The target was 8-oxo-dGTP diphosphatase from Gammaproteobacteria.

Target sequence: MIRLQVVAGILQKRTGEVLITERVDDGPFHGLWEFPGGKIRTDESIGDALARELFEEIGILPTATEHFIHLQHDYPDRQVEIDFFIVERWKNEPAGLEGQQMSWIDIAALDASMLLPANKPVIKALRQRYAGGAAGTNSYNPQQSGEINQP

Starting minibinder sequence: MRRSAEEYRRSPAYEALRRKLAELLVGLGMSPEKAERLANSPRLKDIVDDVVIQFVRLEAGGAAISPENARLVEEIDELARRL

The predicted pose of the binder on its target:
Amino acid sequence: MIRLQVVAGILQKRTGEVLITERVDDGPFHGLWEFPGGKIRTDESIGDALARELFEEIGILPTATEHFIHLQHDYPDRQVEIDFFIVERWKNEPAGLEGQQMSWIDIAALDASMLLPANKPVIKALRQRYAGGAAGTNSYNPQQSGEINQP
Amino acid sequence: MRRSAEEYRRSPAYEALRRKLAELLVGLGMSPEKAERLANSPRLKDIVDDVVIQFVRLEAGGAAISPENARLVEEIDELARRL
């Protein structure tokens, strides 16, 4: 079975905002917003792929990540898999190294029509995870992620 | 002997892929002119991967995907792998 594997990172600030980036490639989804990421290469671990894509696209080095959601579909001769990670800590300031715009956005605002509609399952999952209310709940809980939130 | 990129693109499988991709993109609301340009892209297989990836996300989110579009995506993916 041939596999097409994709990884994406959801960078989240301590204040709860998440990073989305605008697609600038001349493709069918030009100008729509998404979480940064890309295809996993042959003989590349998922962790290495996440680090490589985030470094190439936005210049950051993830240092604390948590697997968040796995999506897949089995076509007749190919499996397509997409894994999203919450990135809780990183080094360097994010920058649009491929010319893309970036935006830090509250999870509650993510259902805007300008996002790729395909991000809806991830946005729903983010809202459910942090659904303790928009008004300053403990929905952002690094202890439950299993990663150390300290420097 | 290596074939040129233009000769490769004219295979029956490649032409079928190009036509089905353009049909899908128009069906999703893209102008016929842009759909044709993307279907003729030298990065056609990357565009197919991108479309397939987005459909996985749409299905996972419970989006209403027409049976016609779902079938087109499967046919597009199958044709792309023959290339």
């Amino acid at each position: 079975m041939i596999r097409l594997q994709v990884v994406a990172g959801i960078l989240q600030k301590r204040t709860g905002e998440v990073l989305i980036t605008e697609r600038v490639d001349d493709g069918p989804f030009h100008g729509l917003w998404e979480f940064p990421g890309g295809k996993i290469r042959t003989d590349e671990s998922i962790g290495d792929a996440l680090a490589r894509e985030l470094f190439e696209e936005i210049g950051i080095l993830p240092t604390a990540t948590e697997h968040f959601i796995h999506l897949q579909h089995d076509y007749p001769d190919r499996q397509v898999e997409i894994d999203f990670f919450i990135v809780e800590r990183w080094k360097n300031e994010p920058a649009g190294l491929e010319g893309q715009q970036m935006s830090w956005i509250d999870i509650a605002a993510l259902d805007a029509s300008m996002l790729l509609p395909a991000n809806k399952p991830v946005i729903k999952a983010l809202r459910q995870r942090y659904a303790g209310g928009a008004a300053g709940t403990n929905s952002y809980n690094p202890q439950q992620s299993g990663e150390i939130n300290q420097p | 002997m290596r074939r040129s990129a233009e000769e490769y693109r004219r295979s029956p499988a490649y032409e079928a892929l190009r036509r089905k991709l353009a049909e899908l993109l128009v069906g999703l609301g893209m102008s016929p002119e842009k759909a044709e340009r993307l279907a003729n892209s030298p990065r056609l297989k990357d565009i197919v991967d991108d479309v397939v990836i987005q459909f996985v996300r749409l299905e996972a989110g419970g989006a209403a995907i027409s049976p016609e579009n779902a079938r087109l995506v499967e046919e597009i993916d199958e044709l792309a792998r023959r290339l």

All structures and effects on binding reported here were computed, not measured.

## Mutant 1: p.Asp50Val

The p.Asp50Val mutant was built from the starting design, the first parent, and was predicted to be a far weaker binder. Asp50, in binder helix 4, had formed a salt bridge with target Arg23 and packed against target Phe29. The mutant could not be placed reliably on the target. Valine cannot pair with arginine, and that loss probably outweighed any relief of repulsion from nearby target Asp25.

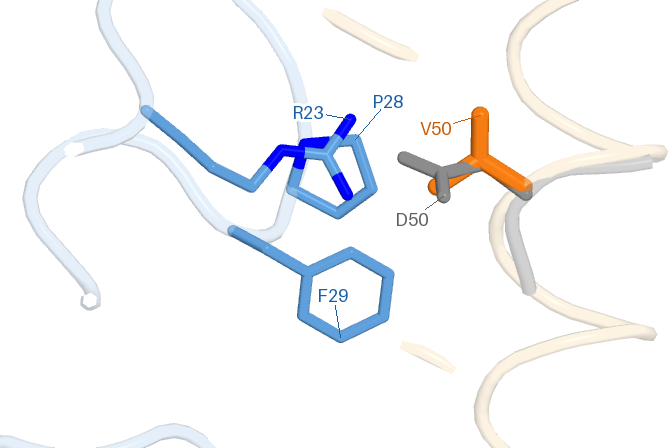
The p.Asp50Val mutant laid onto the parent's pose near target Arg23, Pro28 and Phe29, with the old side chain gray, the new one orange and target residues blue. The close-ups each come from a single predicted structure, whose polar contacts are dashed; some don't hold up in repeat predictions, and the text doesn't count them.

## Mutant 2: p.Val52Ile, p.Glu59Thr and p.Gly61Tyr

Predicted affinity with p.Val52Ile, p.Glu59Thr and p.Gly61Tyr together was compromised. In the parent's helix 4, Val52 lay against target Tyr75 and Val80, Glu59 hydrogen-bonded to target His73, and Gly61 grazed target Pro121. Threonine may have been too short to reach the histidine, or tyrosine too bulky, but no dependable pose emerged and no single substitution could be blamed.

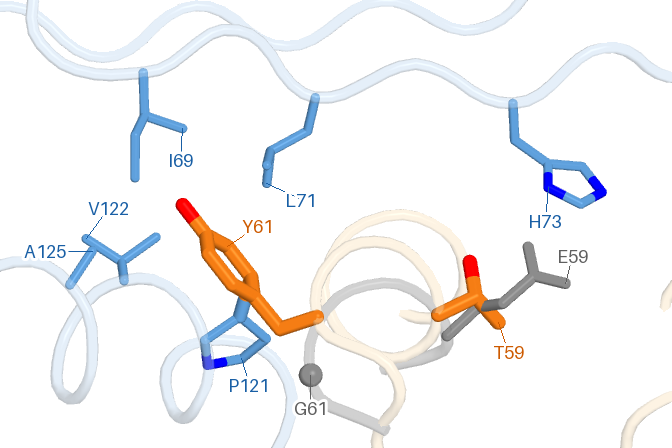
The p.Gly61Tyr and p.Glu59Thr substitutions near target Leu71, His73 and Pro121.

## Mutant 3: p.Ile53Leu

Against the parent, p.Ile53Leu was about equivalent in predicted binding. Both side chains reached from helix 4 to Leu4, Val6 and Ile82 on the target's strands, while neighboring contacts shifted with gains and losses. This hydrophobic patch apparently accepted either branching pattern. The parent kept Ile53.

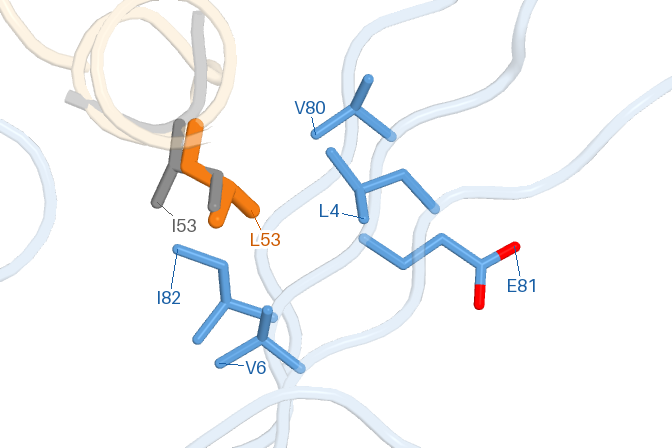
The p.Ile53Leu substitution beside target Leu4, Val6 and Ile82.

## Mutant 4: p.Gln54Asp

Here p.Gln54Asp sharply lowered predicted binding. Gln54 in helix 4 had rested on target Phe29, and the mutant yielded no trustworthy pose. Aspartate is shorter and charged, so it plausibly covered the ring poorly and was costly to bury, particularly with target Glu34 in the vicinity.

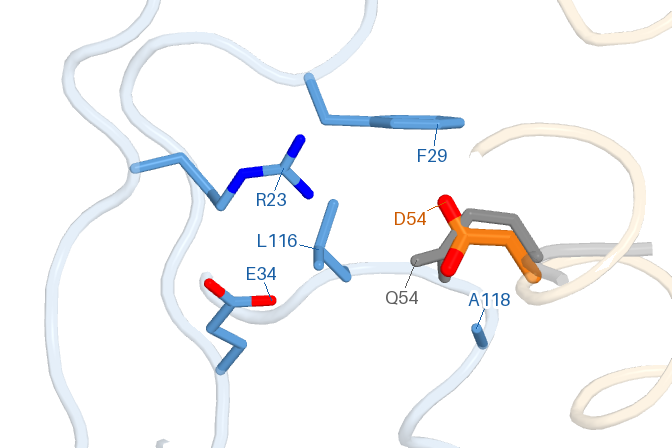
The p.Gln54Asp substitution near target Phe29, Glu34, Leu116 and Ala118.

## Mutant 5: p.Leu25Gln, p.Asp50Met and p.Gln54Asn

Built from the same parent, the mutant with p.Leu25Gln, p.Asp50Met and p.Gln54Asn was modelled as a much weaker binder. Leu25 in helix 2 had only brushed target Pro28. The other substitutions removed the charge paired with target Arg23 and shortened a side chain lying on target Phe29. The pose was uncertain and the effects inseparable, although the result fitted the earlier cost of replacing Asp50.

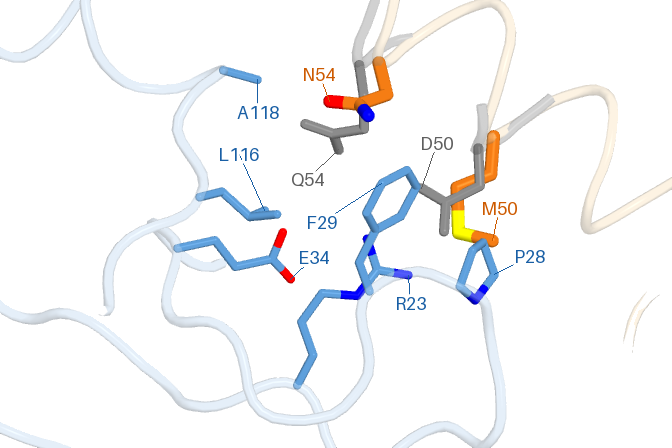
The p.Asp50Met and p.Gln54Asn substitutions laid onto the parent's pose near target Arg23, Phe29 and Leu116.

## Mutant 6: p.Leu58Asp

Computed affinity for p.Leu58Asp was essentially unaltered. Leu58 in helix 4 had packed against target Pro117 and Ala118, whereas aspartate hydrogen-bonded to the Ala118 backbone. Elsewhere, binder Arg81 lost its salt bridge to target Asp77. The new hydrogen bond may have offset the losses, suggesting that position 58 was exposed enough to take a charge. The substitution was not retained.

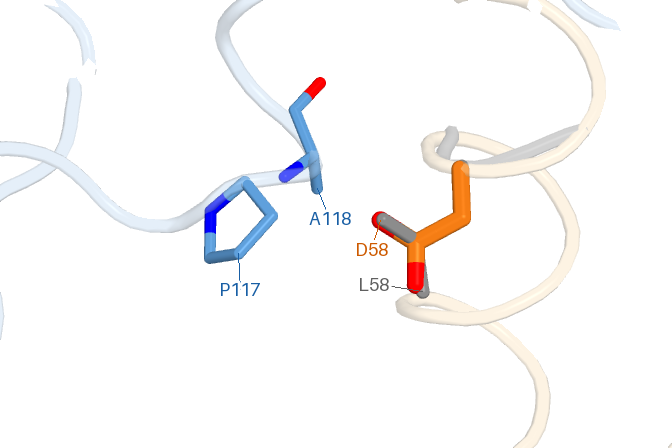
The p.Leu58Asp substitution beside target Pro117 and Ala118.

## Mutant 7: p.Ile53Pro

Compared with the parent, p.Ile53Pro was far weaker in predicted binding. No reliable complex was obtained to replace the one in which Ile53 met target Leu4, Val6 and Ile82. Unlike the tolerated leucine, proline has little reach and lacks the backbone NH that a helix needs. It probably both uncovered the patch and distorted the main binding helix.

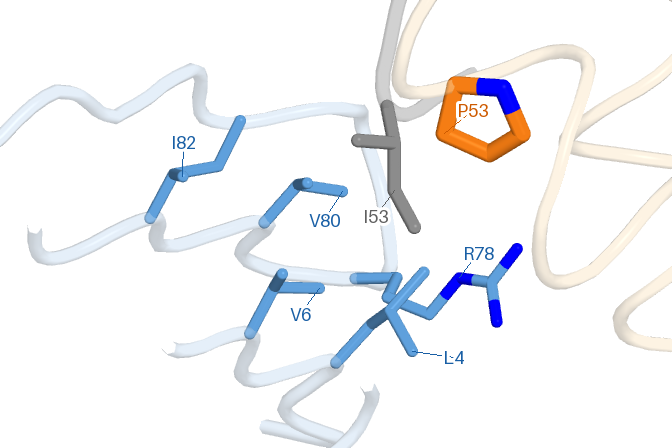
The p.Ile53Pro mutant laid onto the parent's pose near target Leu4, Val6 and Ile82.

## Mutant 8: p.Val56Arg

The p.Val56Arg substitution greatly reduced predicted binding. Val56 in helix 4 had been nestled among target Leu71, Gln72, His73, Val80 and Ile82. The mutant's placement was unresolved, but a long, charged arginine was likely a poor fit for this enclosed, largely nonpolar site.

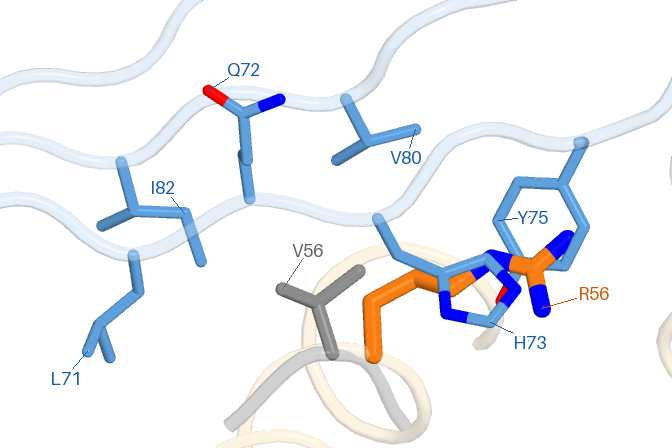
The p.Val56Arg mutant laid onto the parent's pose near target Leu71, His73, Val80 and Ile82.

## Mutant 9: p.Val56Glu

Also made from the starting design, p.Val56Glu was predicted to be the weaker binder by a wide margin. Glutamate replaced the same valine against the target's strands, and again no credible pose resulted. Since both charges fared badly, the likely problem was extra length or the burial of charge, whatever its sign.

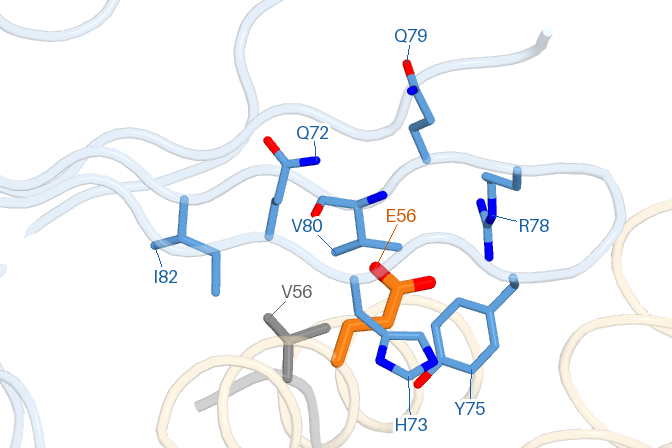
The p.Val56Glu mutant laid onto the parent's pose near target His73, Tyr75, Val80 and Ile82.

## Mutant 10: p.Val56Ala, p.Leu58Met and p.Glu78Arg

Predicted affinity with p.Val56Ala, p.Leu58Met and p.Glu78Arg was improved. Ala56 kept only target His73 and Val80 from valine's wider set of neighbors. Met58 touched target Pro117 and Ala118, as leucine had, and position 78 in binder helix 5 made no lasting contact before or after.

Along helix 4, binder Arg57 gained a hydrogen bond to target Asn119, Glu59 packed against target His73, and Ala60 reached target Gln72. The helix may have settled differently, but the gain could not be assigned to one substitution. All three were carried into the new parent.

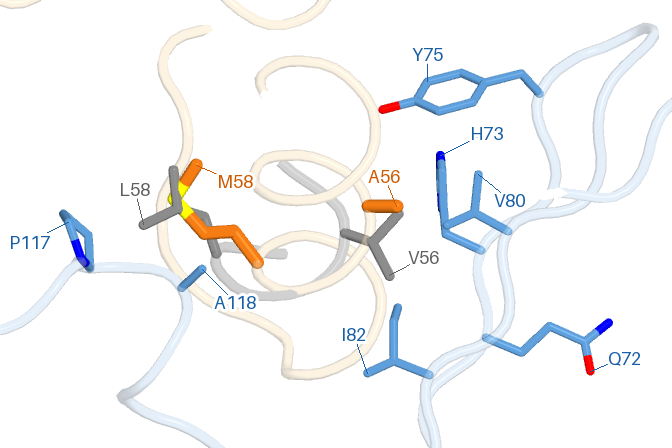
The p.Val56Ala and p.Leu58Met substitutions near target His73, Val80, Pro117 and Ala118.

## Mutant 11: p.Arg57Met

Relative to the new parent, p.Arg57Met was stronger in predicted binding. Arg57 in helix 4 had touched target Ile82 and Ala118 and hydrogen-bonded to Asn119. Methionine gave up the hydrogen bond but stayed in contact with all of these residues and also reached target Leu71 and Phe84. A flexible, uncharged side chain apparently suited this mostly hydrophobic pocket better than a charged one. This mutant became the parent.

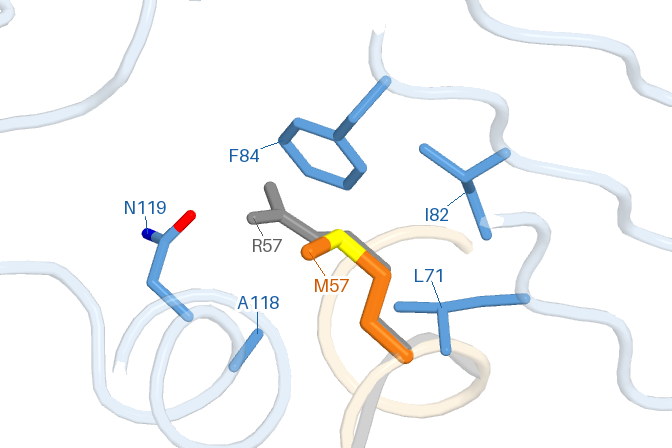
The p.Arg57Met substitution among target Leu71, Ile82, Phe84, Ala118 and Asn119.

## Mutant 12: p.Ala56Val

Here p.Ala56Val kept predicted binding steady. The restored valine added target Gln72, Tyr75 and Ile82 to alanine's contacts with His73 and Val80, yet the broader packing brought no clear benefit. Either small nonpolar residue seemed to fit, which suggested that alanine had not driven the gain in mutant 10, although the background now differed. Ala56 stayed.

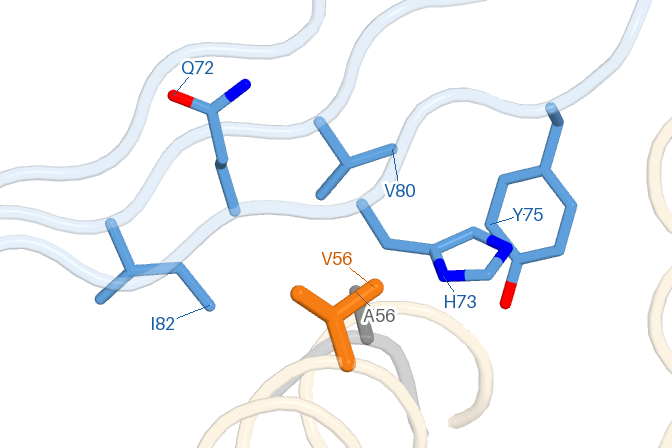
The p.Ala56Val substitution beside target Gln72, His73, Tyr75, Val80 and Ile82.

## Mutant 13: p.Ala60Glu

The p.Ala60Glu mutant, built from the Met57 parent, was predicted to be the weaker binder. Ala60 in helix 4 had lain against target Leu71 and Gln72. Glutamate kept Gln72 and hydrogen-bonded to target His73, but lost Leu71. Farther away, binder Arg43 lost a hydrogen bond to the backbone of target Asp26. The new polar contact apparently did not repay these losses and the cost of partly burying a carboxylate.

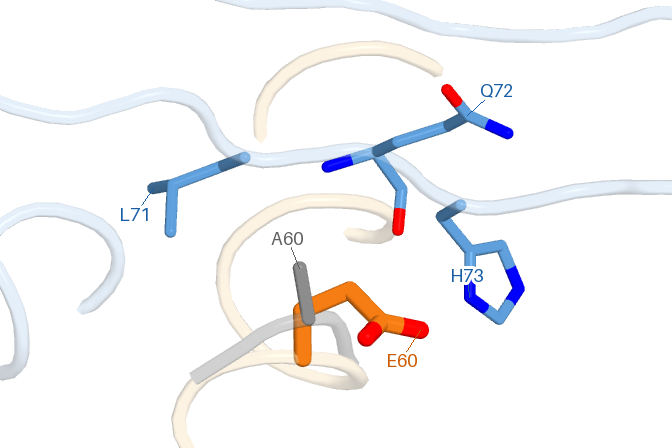
The p.Ala60Glu substitution beside target Leu71, Gln72 and His73.

## Mutant 14: p.Val52Leu

Computed affinity for p.Val52Leu was improved. Val52 in helix 4 had touched only target Tyr75 in this parent. Leucine also packed against target Arg78, and its backbone hydrogen-bonded to Tyr75. In helix 5, binder Asp77 gained hydrogen bonds with target Asp77 and Arg78, while binder Glu74 left Tyr75. Leucine's longer reach probably seated both helices better against this part of the target. The mutant became the parent.

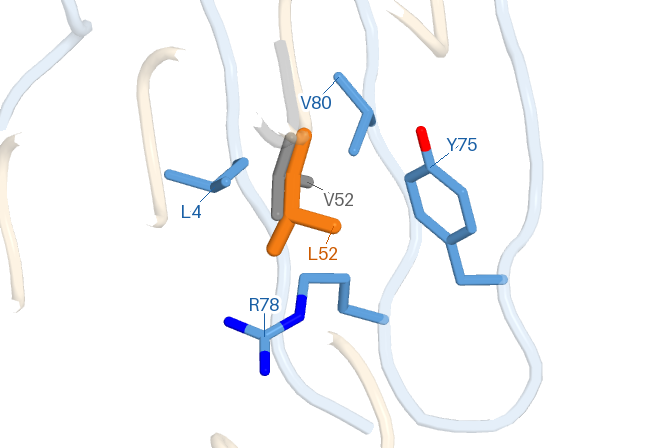
The p.Val52Leu substitution near target Leu4, Tyr75, Arg78 and Val80.

## Mutant 15: p.Gln54Leu

Set against the Leu52 parent, p.Gln54Leu was roughly equivalent in predicted binding. Glutamine and leucine both packed against target Phe29, Leu116 and Ala118. Taken with the earlier aspartate result, this suggested that the site needed an uncharged side chain of sufficient bulk more than it needed an amide. Gln54 was kept.

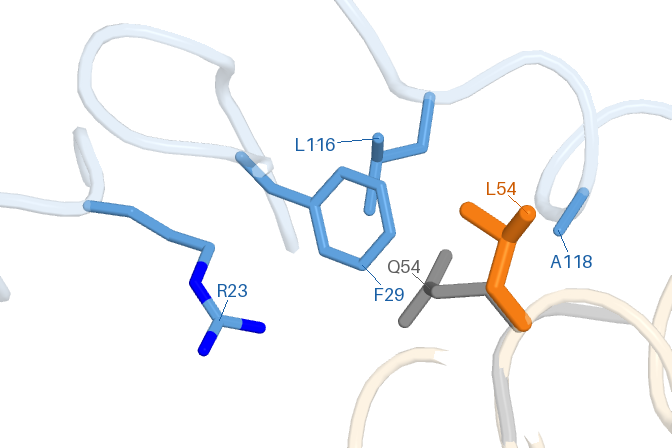
The p.Gln54Leu substitution near target Phe29, Leu116 and Ala118.

## Mutant 16: p.Met30Lys

The p.Met30Lys substitution left predicted binding about level. Met30, in a binder loop, had leaned on target Pro28. Lysine preserved that contact and added a hydrogen bond to the proline's backbone. Such a bond at the edge of an interface competes with water, which may explain its lack of effect. The parent was unchanged.

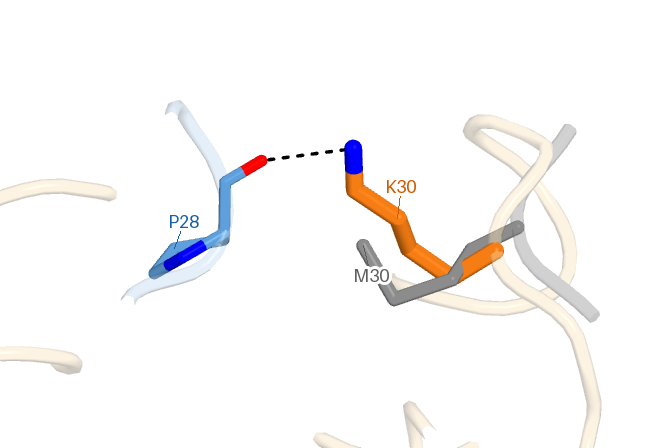
The p.Met30Lys substitution beside target Pro28.

## Mutant 17: p.Ile47His, p.Leu52Ile and p.Glu59Asp

The mutant combining p.Ile47His, p.Leu52Ile and p.Glu59Asp, all in helix 4, was predicted to bind more weakly than the parent. His47 still touched target Pro28, and Asp59 still touched target His73. Ile52 kept its packing against target Tyr75 and Arg78 but lost the backbone hydrogen bond to Tyr75. In addition, binder Asp46 lost its salt bridge to target Lys39, and binder Asp77 lost its backbone hydrogen bond to target Arg78. These losses may explain the decline, but no substitution was tested alone, and none was retained.

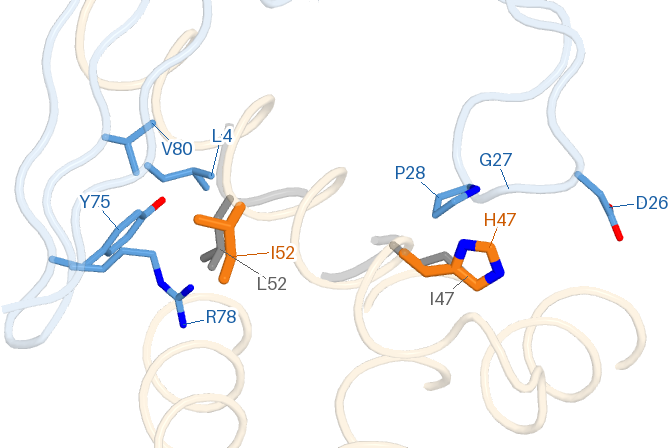
The p.Leu52Ile and p.Ile47His substitutions near target Pro28, Tyr75 and Arg78.

## Final design

The best design was mutant 14, carrying p.Val52Leu, p.Val56Ala, p.Arg57Met, p.Leu58Met and p.Glu78Arg. It was predicted to bind far more strongly than the starting design, and its interface was modelled with confidence.

Final sequence: MRRSAEEYRRSPAYEALRRKLAELLVGLGMSPEKAERLANSPRLKDIVDDVLIQFAMMEAGGAAISPENARLVEEIDRLARRL

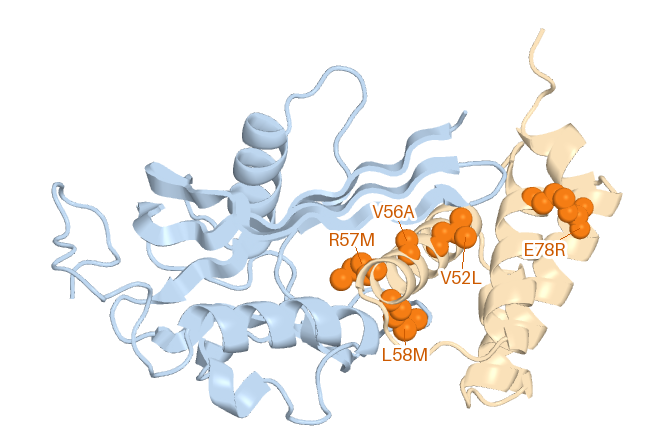
The final complex, with the target pale blue, the binder pale orange and side chains that differ from the start shown as orange spheres.

## What the predictions favored

The predictions favored an unbroken helix 4 presenting nonpolar side chains to the target's strands. The individually supported gains came from binder Met57, in the pocket formed by target Leu71, Ile82, Phe84, Ala118 and Asn119, and binder Leu52, against target Tyr75 and Arg78. Binder position 53 accepted isoleucine or leucine over target Leu4 and Val6. Position 56 suited alanine or valine, position 60 favored alanine over glutamate, and position 54 took glutamine or leucine against target Phe29.

Around this core, the predictions favored keeping binder Asp50 paired with target Arg23. The final model also held salt bridges from binder Arg37 to target Asp26, binder Asp46 and Asp49 to target Lys39, and binder Asp77 to target Arg78, though these positions were never varied. Binder positions 30 and 58 tolerated both nonpolar and charged residues.

The changes to avoid, by prediction, were loss of the acid at binder position 50, proline at 53, aspartate at 54, long charged residues at 56 and glutamate at 60. Added hydrogen bonds alone did not reliably help, and the clearest pattern favored uncharged side chains sized to their pockets.